# Reading a nanobody interface, swap by swap

The starting design is a 125-residue nanobody that sits against a helix and a neighbouring strand of its target, a receptor ligand binding region domain-containing protein.

Target sequence, possibly one domain of the protein: MPNEHRPRPHRAVALALAVMALGLGGCSTHPPEKKKGQILAEALAKTPNPTQARELVTVTIPSHGALADQLAIASGGGANATQLAALLSQVARSSTPRVLVIGGAPALDAAVMQGALKGQRLEGLQVIFAGLPEQEADIATLVRAAGARFDFVSRQ

Starting nanobody: EVQLVESGGRLVRTGGSLRLSCAASGYTSNPYLDGWFRQAPGKEREVVAAIYSPDDSTWYADSVKGRFTISRDNAKNTVYLQMNSLKPEDTAVYYCARIVLIPGTPTVPTLYAYWGQGTQVTVSS

The predicted pose of the binder on its target:
């Protein structure tokens, strides 16, 4: 029996959550991540007719750990959002107006995408977002509000 | 520049087998993924199978898993799709592609896809 005398909430909560999830043993509560090659191939399948779609600009939303991500979220996506906004505008005006955005942590993704798309007019751009299925609706809303086409690839 | 040429598409009966070939010309120095895609009339193009150049790891769409096998012959610079237990829903134009991640500026990597012309596979009842 574990010693119940006043365990720290962080340690006790983590064990209780693991035990609650593990009421099912070592079962994963997340489907396995797709390999990067599969994500890239599925994204490419979303692009226009093969004779026209030879190039796809690819960007990943980087996570720098929980603290750095929270600071970026608090600042509307931070530098990631600023850099992505510039990239989206540049690609939207290119001869191949398509971009694949590979998400990372969901809360960071939401902040970065919101910050990058706010106030943008990106008609003609195709944004393919590779993320978790629960992100699709919210990210689609942000992309479409900027006038861009949205396509989704599950990372799972 | 890489050029890809598919061959082997034809009419086959349900339950039959067919092997597609994709011969690549040109050299690819970066890691790449070779893939088979298909598009049936009025449908979106979908990934069927892929093989990753450094380690030959493979991926298959759920709809073909257990029936199709992708393989590569490096000496011939050729990728194959062995299709067994064919069904009418496998009817499509099949395309091969080589997918290379080309470093761009330090912040903008870019995928290049080199496509073949397509080969028709028709599976009759």
């Amino acid at each position: 029996m574990p010693n119940e005398h006043r365990p720290r909430p962080h340690r006790a909560v983590a064990l209780a959550l693991a035990v609650m999830a593990l009421g099912l043993g070592g079962c994963s509560t997340h489907p396995p991540e797709k390999k990067k090659g599969q994500i890239l191939a599925e994204a490419l399948a979303k692009t226009p007719n093969p004779t026209q779609a030879r190039e796809l600009v690819t960007v990943t939303i980087p996570s720098h750990g929980a603290l750095a991500d929270q600071l970026a979220i608090a600042s509307g996506g931070g530098a990631n959002a600023t850099q992505l906004a510039a990239l989206l505008s540049q690609v939207a005006r290119s001869s191949t107006p398509r971009v694949l955005v590979i998400g990372g942590a969901p809360a960071l993704d939401a902040a970065v995408m919101q910050g990058a798309l706010k106030g943008q007019r990106l008609e003609g751009l195709q944004v393919i977002f590779a993320g978790l299925p629960e992100q699709e609706a919210d990210i689609a809303t942000l992309v479409r509000a900027a006038g861009a086409r949205f396509d989704f690839v599950s990372r799972q | 520049e890489v050029q890809l040429v598919e061959s082997g598409g034809r009419l086959v009966r349900t339950g039959g087998s067919l092997r597609l070939s994709c011969a690549a010309s040109g050299y690819t120095s970066n890691p790449y993924l070779d893939g088979w895609f298909r598009q049936a009339p009025g449908k979106e193009r979908e990934v069927v199978a892929a093989i990753y150049s450094p380690d030959d790891s493979t991926w298959y769409a759920d709809s073909v898993k257990g029936r199709f096998t992708i393989s590569r012959d490096n000496a011939k610079n050729t990728v194959y799709l062995q299709m067994n237990s064919l069904k009418p829903e496998d009817t499509a134009v099949y395309y091969c592609a080589r997918i290379v991640l080309i470093p761009g500026t330090p912040t903008v990597p870019t995928l290049y896809a080199y496509w073949g012309q397509g080969t028709q596979v028709t599976v009759s009842s």

Numbering is sequential along each chain and follows no antibody scheme. The binder's CDR3 loop runs beside the strand, with Pro109, Leu111 and Ala113 making backbone hydrogen bonds to target Thr58, Leu56 and Arg54. Binder Val108 rests on target Val57 and Leu87. Binder Leu33, Phe37, Arg45, Val47, Trp59, Ile99 and Trp115 cover the helix, from target Gly37 to Ala45.

Every structure and binding effect here is a computational judgement from a model of the interface, not a measurement. Each trial swaps binder residues in the best design so far and is compared with it, and only improvements are carried forward.

## The helix face and the CDR3 loop

Problem 1. Is complex formation favoured or disfavoured by Leu33→Ile, Leu101→Ile, Val108→Ala and Ala113→Val?

Solution. Disfavoured, by prediction. Ala108 gives up valine's packing on target Val57 and Leu87 and only grazes the strand. Ile33 and Val113 keep the old contacts, while Ile101 loses a faint one with target Lys36. The shrunken side chain at 108 is a plausible cause, though it is not tested alone.

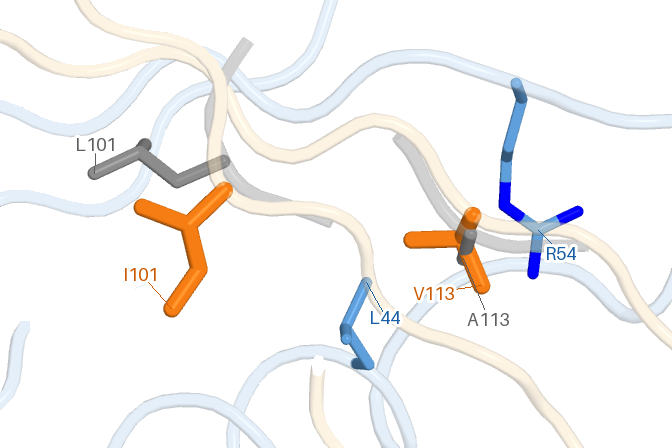
Ala113→Val and Leu101→Ile with target Leu44 and Arg54, the old binder overlaid on the new pose (old side chains gray, new orange, target blue). Here and below, any dashes link polar atoms that lie close in one sampled model; the description keeps to bonds found in a majority of the models.

Problem 2. What is the likely effect of Leu33→Ile, Ser57→Arg, Ile99→Tyr and Leu111→Met?

Solution. Likely a large loss in binding. The variant cannot be placed reliably, so its contacts are unknown. Binder Ile99 normally fits against target Ala41 and Leu44, where tyrosine may be too bulky, but any of the swaps could contribute.

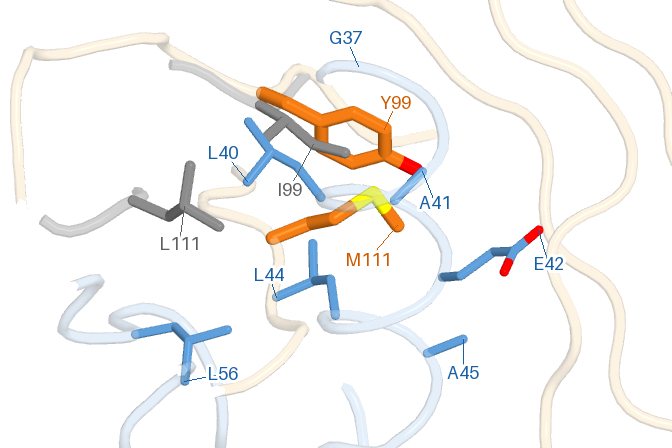
Leu111→Met and Ile99→Tyr, overlaid on the earlier pose, with target Leu40, Ala41, Leu44 and Leu56.

Problem 3. Is the Trp59→Tyr variant likely to gain or lose affinity?

Solution. Likely neither; affinity probably holds. Tyrosine drops tryptophan's hydrogen bond to target Gln38 but still lies against that residue, suggesting that the bond adds little.

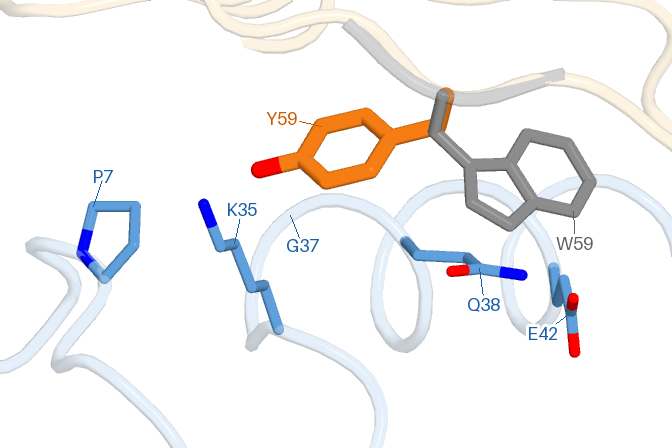
Trp59→Tyr with target Gly37, Gln38 and Glu42.

Problem 4. Do Val108→Tyr and Tyr112→Phe help or hurt?

Solution. They are predicted to help, and both are carried forward. Tyr108 keeps target Leu87 and trades target Val57 for Val59. Phe112 lies against target Arg54 as well as Glu55, and binder Glu1 gains a salt bridge to that arginine. Broader packing may explain the gain, but neither swap can claim it alone.

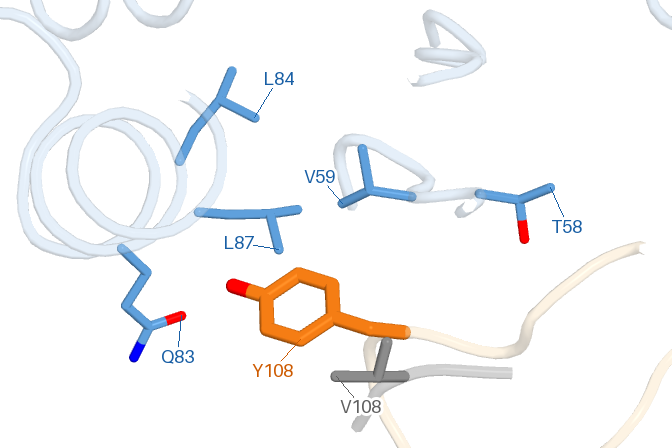
Val108→Tyr with target Val59 and Leu87, the old binder overlaid on the new pose.

## Between the helix and the strand

Problem 5. Is complex formation favoured or disfavoured by Thr58→Ser, Ile99→Lys, Pro109→His and Leu111→Phe?

Solution. Strongly disfavoured in the model, which finds no dependable arrangement for the complex. Beforehand, binder Ile99 and Leu111 cover a nonpolar patch of target Leu40, Ala41, Leu44 and Leu56. Burying lysine's charge there could be costly, although no new contacts are available to confirm this.

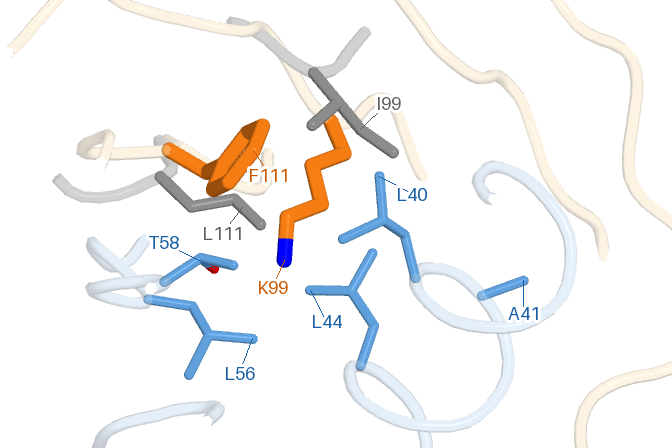
Leu111→Phe and Ile99→Lys with target Leu40, Ala41, Leu44 and Leu56.

Problem 6. What is the likely effect of Leu33→Ile, Leu111→Gln, Phe112→Arg and Ala113→Val?

Solution. Likely a loss in binding. Gln111 keeps its backbone bond but stops packing against target Leu44 and Leu56. Arg112 only brushes the like-charged target Arg54, and binder Glu1 loses its salt bridge. Ile33 still meets target Gly37, and Val113 adds packing on target Arg54. Polar glutamine probably suits the leucine patch poorly, though the blame may be shared.

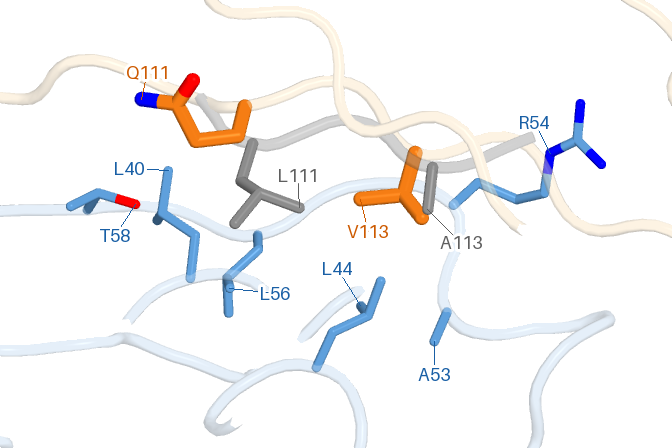
Leu111→Gln and Ala113→Val with target Leu40, Leu44, Arg54 and Leu56.

Problem 7. Is a variant with Leu33→Asn, Asp55→Glu, Tyr108→Phe and Leu111→Tyr likely to gain or lose affinity?

Solution. Likely neither; predicted affinity holds. Phe108 loses target Val59, Tyr111 trades packing on target Leu44 and Leu56 for Thr58, and Asn33 eases away from target Gly37. Binder position 55 stays out of steady contact. New packing by binder Tyr52 and Ile99 on the helix may offset the losses.

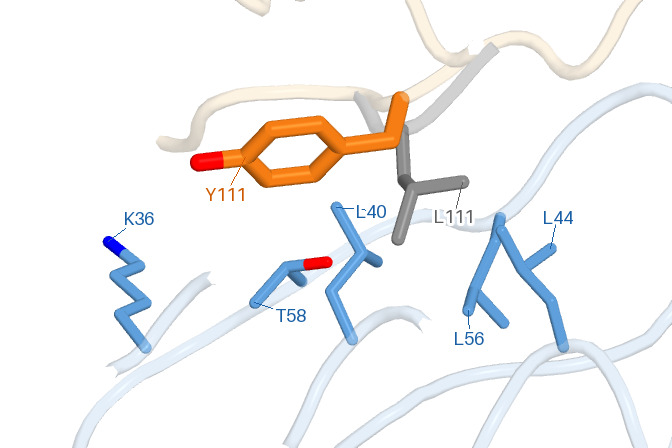
Leu111→Tyr with target Leu40, Leu44, Leu56 and Thr58.

Problem 8. Do Leu101→Asp, Tyr108→Val, Pro109→Gly and Phe112→Tyr help or hurt?

Solution. They help, by prediction, and this becomes the best design so far. Asp101 exchanges packing on target Leu40 for a salt bridge with target Lys36. Val108 holds target Val59 and Leu87, and Tyr112 hydrogen-bonds to target Glu55. Gly109 keeps proline's backbone bonding, while binder Thr107 gains a backbone bond to target Thr60 and packing on target Pro62.

Positions 108 and 112 are now back to their starting residues, so the advance over the start belongs to Asp101 and Gly109 as a pair. The matched charge may anchor the loop while flexible glycine lets it follow the strand further.

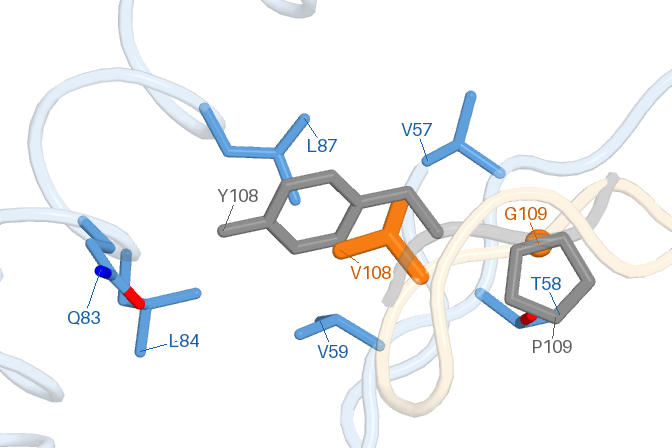
Tyr108→Val and Pro109→Gly with target Thr58, Val59 and Leu87.

## The strand edge and its surroundings

Problem 9. Is complex formation favoured or disfavoured by Val108→Thr and Gly109→Pro?

Solution. Predicted to be strongly disfavoured. Threonine is about valine's size but polar, and it leaves target Val59 and Leu87. Pro109 retains only part of the bonding to target Thr58, and binder Thr107 loses target Thr60 and Pro62. Earlier designs accommodate proline, so the size of the loss may reflect threonine or the combination.

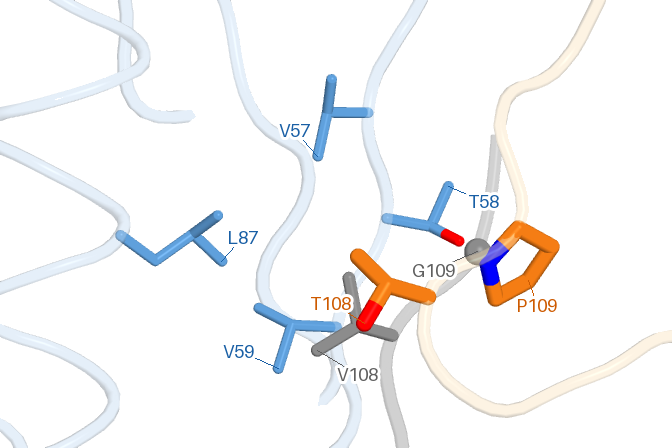
Val108→Thr and Gly109→Pro with target Thr58, Val59 and Leu87.

Problem 10. What is the likely effect of Trp59→Ser, Gly109→Thr, Leu111→Arg and Tyr112→Trp?

Solution. Likely a large loss in binding. The binder shifts, and Arg111 gains a hydrogen bond to target Thr58 but no longer packs against target Leu56. Thr109 and Trp112 give up hydrogen bonding to target Thr58 and Glu55 respectively, although the backbone pairing survives, and Ser59 still touches target Gln38. A charge beside the leucine patch is one possible cause.

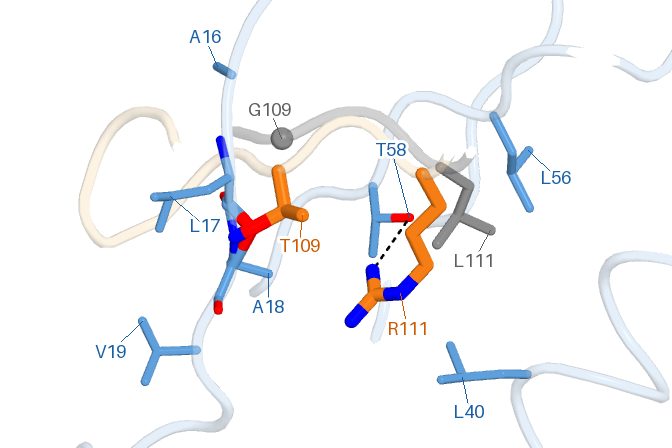
Leu111→Arg and Gly109→Thr with target Leu40, Leu56 and Thr58, the old binder overlaid on the new pose.

Problem 11. Is the Val100→Ile variant likely to gain or lose affinity?

Solution. Likely neither; affinity is expected to hold. Neither side chain steadily meets the target, so the extra carbon presumably has nothing to grip. Binder Thr110 loses its packing on target Glu55 at no evident cost.

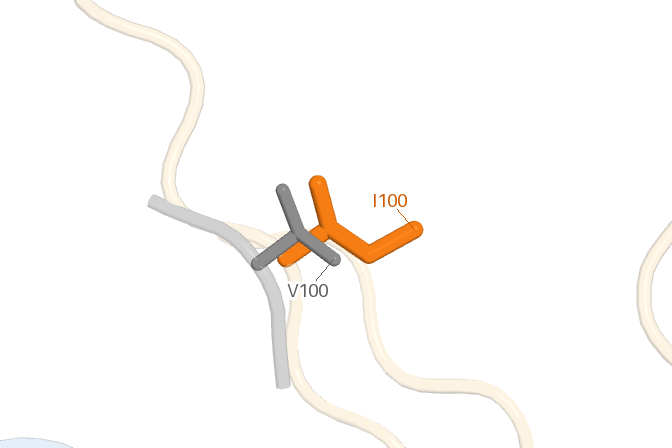
Val100→Ile, with no target residue near enough to draw.

Problem 12. Do Asp55→Gln and Thr110→Val help or hurt?

Solution. Neither, by prediction. Binder position 55 remains off the interface, and Val110 rests on target Glu55 as threonine does. Elsewhere, binder Tyr52 gains a hydrogen bond and packing with target Gly37, but binder Leu111 loses target Thr58 and binder Glu44 nears the like-charged target Asp151. These changes may cancel.

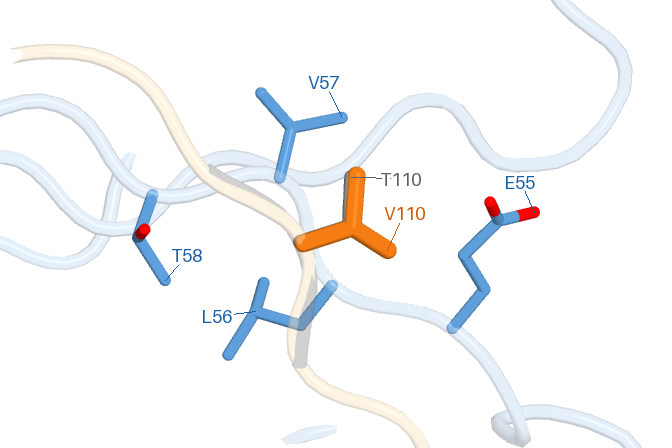
Thr110→Val with target Glu55 and Val57.

Problem 13. Is complex formation favoured or disfavoured by Thr110→Ser and Leu111→Phe?

Solution. Disfavoured in the model. Ser110 adds a hydrogen bond to target Glu55, but Phe111 loses leucine's packing on target Leu56, and binder Arg45 loses its bond to the backbone of target Pro48. A flat ring may fit less well than leucine, although the swaps are not separated and tyrosine is tolerated in trial 7.

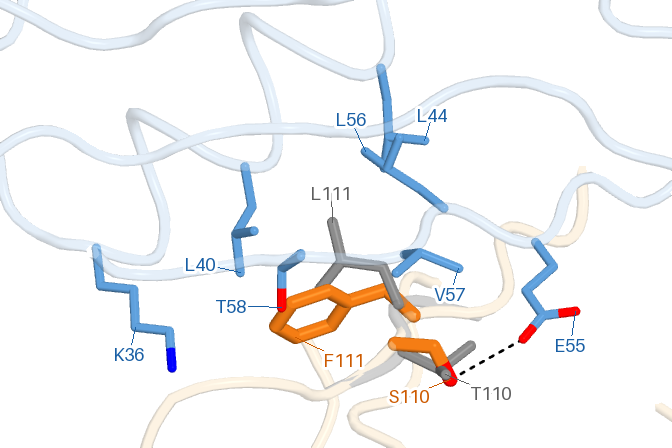
Leu111→Phe and Thr110→Ser with target Leu40, Glu55, Leu56 and Thr58.

Problem 14. What is the likely effect of Tyr112→Ile?

Solution. Likely no real change. Tyrosine's hydrogen bond and packing with target Glu55 give way to glancing contact with target Arg54 and Glu55, so those interactions appear dispensable.

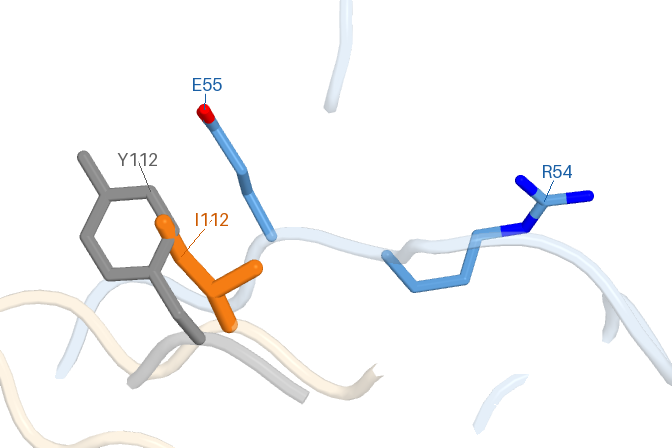
Tyr112→Ile with target Arg54 and Glu55.

Problem 15. Is a variant with Gly109→Phe, Thr110→Arg, Leu111→Tyr and Tyr112→Glu likely to gain or lose affinity?

Solution. It is predicted to lose a great deal. Arg110 forms a salt bridge with target Glu55, and Phe109 reaches target Lys36, Thr58 and Thr60. However, position 109 loses some hydrogen bonding, Tyr111 stops packing against target Leu56, and Glu112 makes only faint contact. The new contacts apparently cannot compensate, but the size of the drop is not clearly explained.

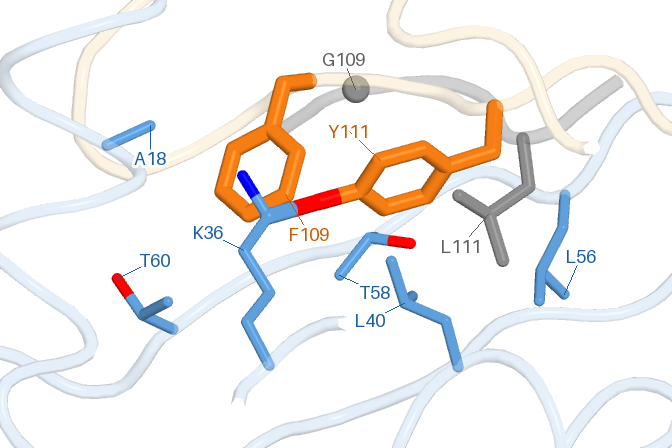
Leu111→Tyr and Gly109→Phe with target Lys36, Leu40, Leu56 and Thr58, the old binder overlaid on the new pose.

Problem 16. Does Val108→Leu help or hurt?

Solution. It is predicted to hurt. Leucine keeps target Leu87 but misses target Val59. Both side chains are nonpolar, so shape seems to matter: valine and tyrosine can each reach both partners. Phenylalanine also misses target Val59 in trial 7, where accompanying changes may mask the cost.

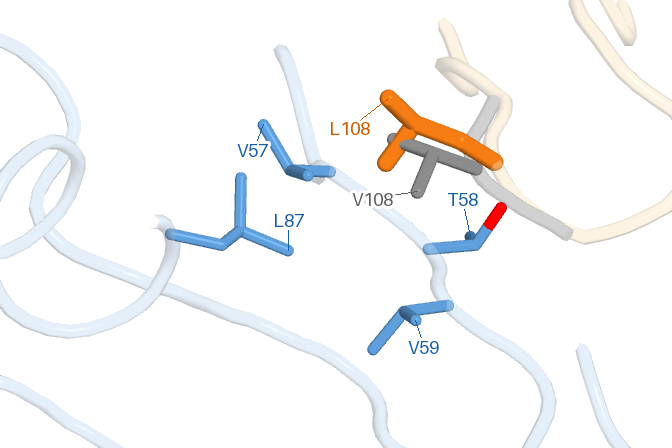
Val108→Leu with target Val59 and Leu87.

Problem 17. Is complex formation favoured or disfavoured by Thr110→Val alone?

Solution. Favoured, by prediction, and the swap is kept. Position 110 touches target Glu55 before and after, so local contacts do not explain the gain. The whole binder resettles: its Leu33, Glu44 and Val47 gain target Leu40, Pro48 and Ala45 respectively, while its Phe37 and Arg45 lose contacts with the helix. Valine's preference for extended backbones may contribute, but the same swap brings no gain alongside Asp55→Gln in trial 12.

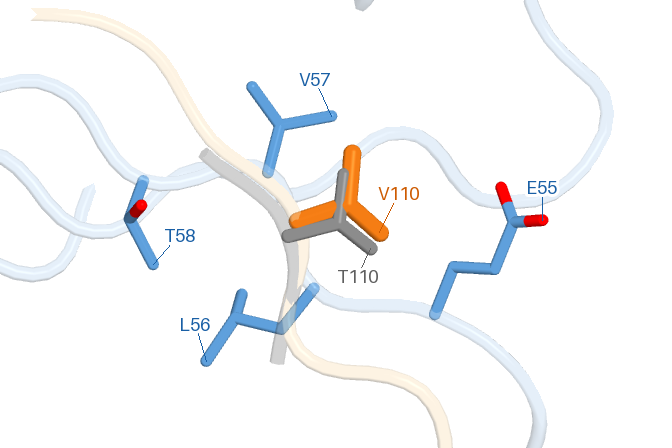
Thr110→Val with target Glu55, Leu56, Val57 and Thr58.

## The whole interface

The best design overall carries Leu101→Asp, Pro109→Gly and Thr110→Val. It is predicted to bind far better than the start, with a confidently modelled interface.

Final nanobody: EVQLVESGGRLVRTGGSLRLSCAASGYTSNPYLDGWFRQAPGKEREVVAAIYSPDDSTWYADSVKGRFTISRDNAKNTVYLQMNSLKPEDTAVYYCARIVDIPGTPTVGVLYAYWGQGTQVTVSS

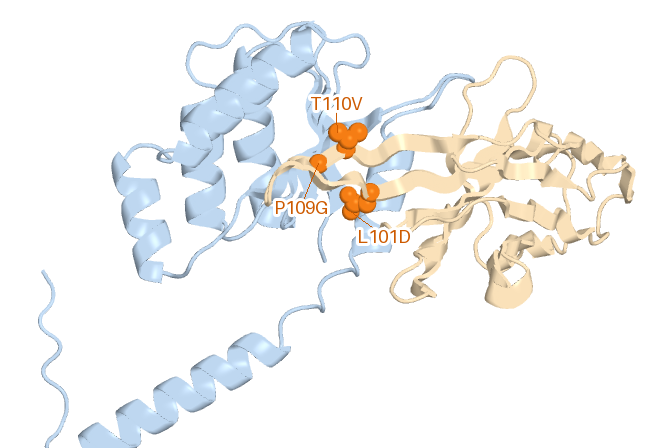
The final complex, with the target pale blue, the binder pale orange and the side chains that differ from the start as orange spheres.

The predictions favour a CDR3 whose backbone pairs with the target strand, through binder positions 107, 109, 111 and 113 opposite target Thr60, Thr58, Leu56 and Arg54. Along that stretch they favour valine at 108 against target Val59 and Leu87, and leucine at 111 between target Leu40 and Leu56. Glycine at 109 does well together with aspartate at 101, which faces target Lys36, while valine at 110 helps depending on context.

Over the helix, the favoured binder keeps nonpolar Leu33 and Ile99 and aromatic side chains at 52 and 59. Binder positions 100 and 112 both tolerate isoleucine.

The predictions argue directly against leucine at 108. With less certainty, because the swaps come in groups, they also argue against alanine or threonine at 108, larger residues in place of Gly109, glutamine, arginine or phenylalanine at 111, and tyrosine or lysine at 99.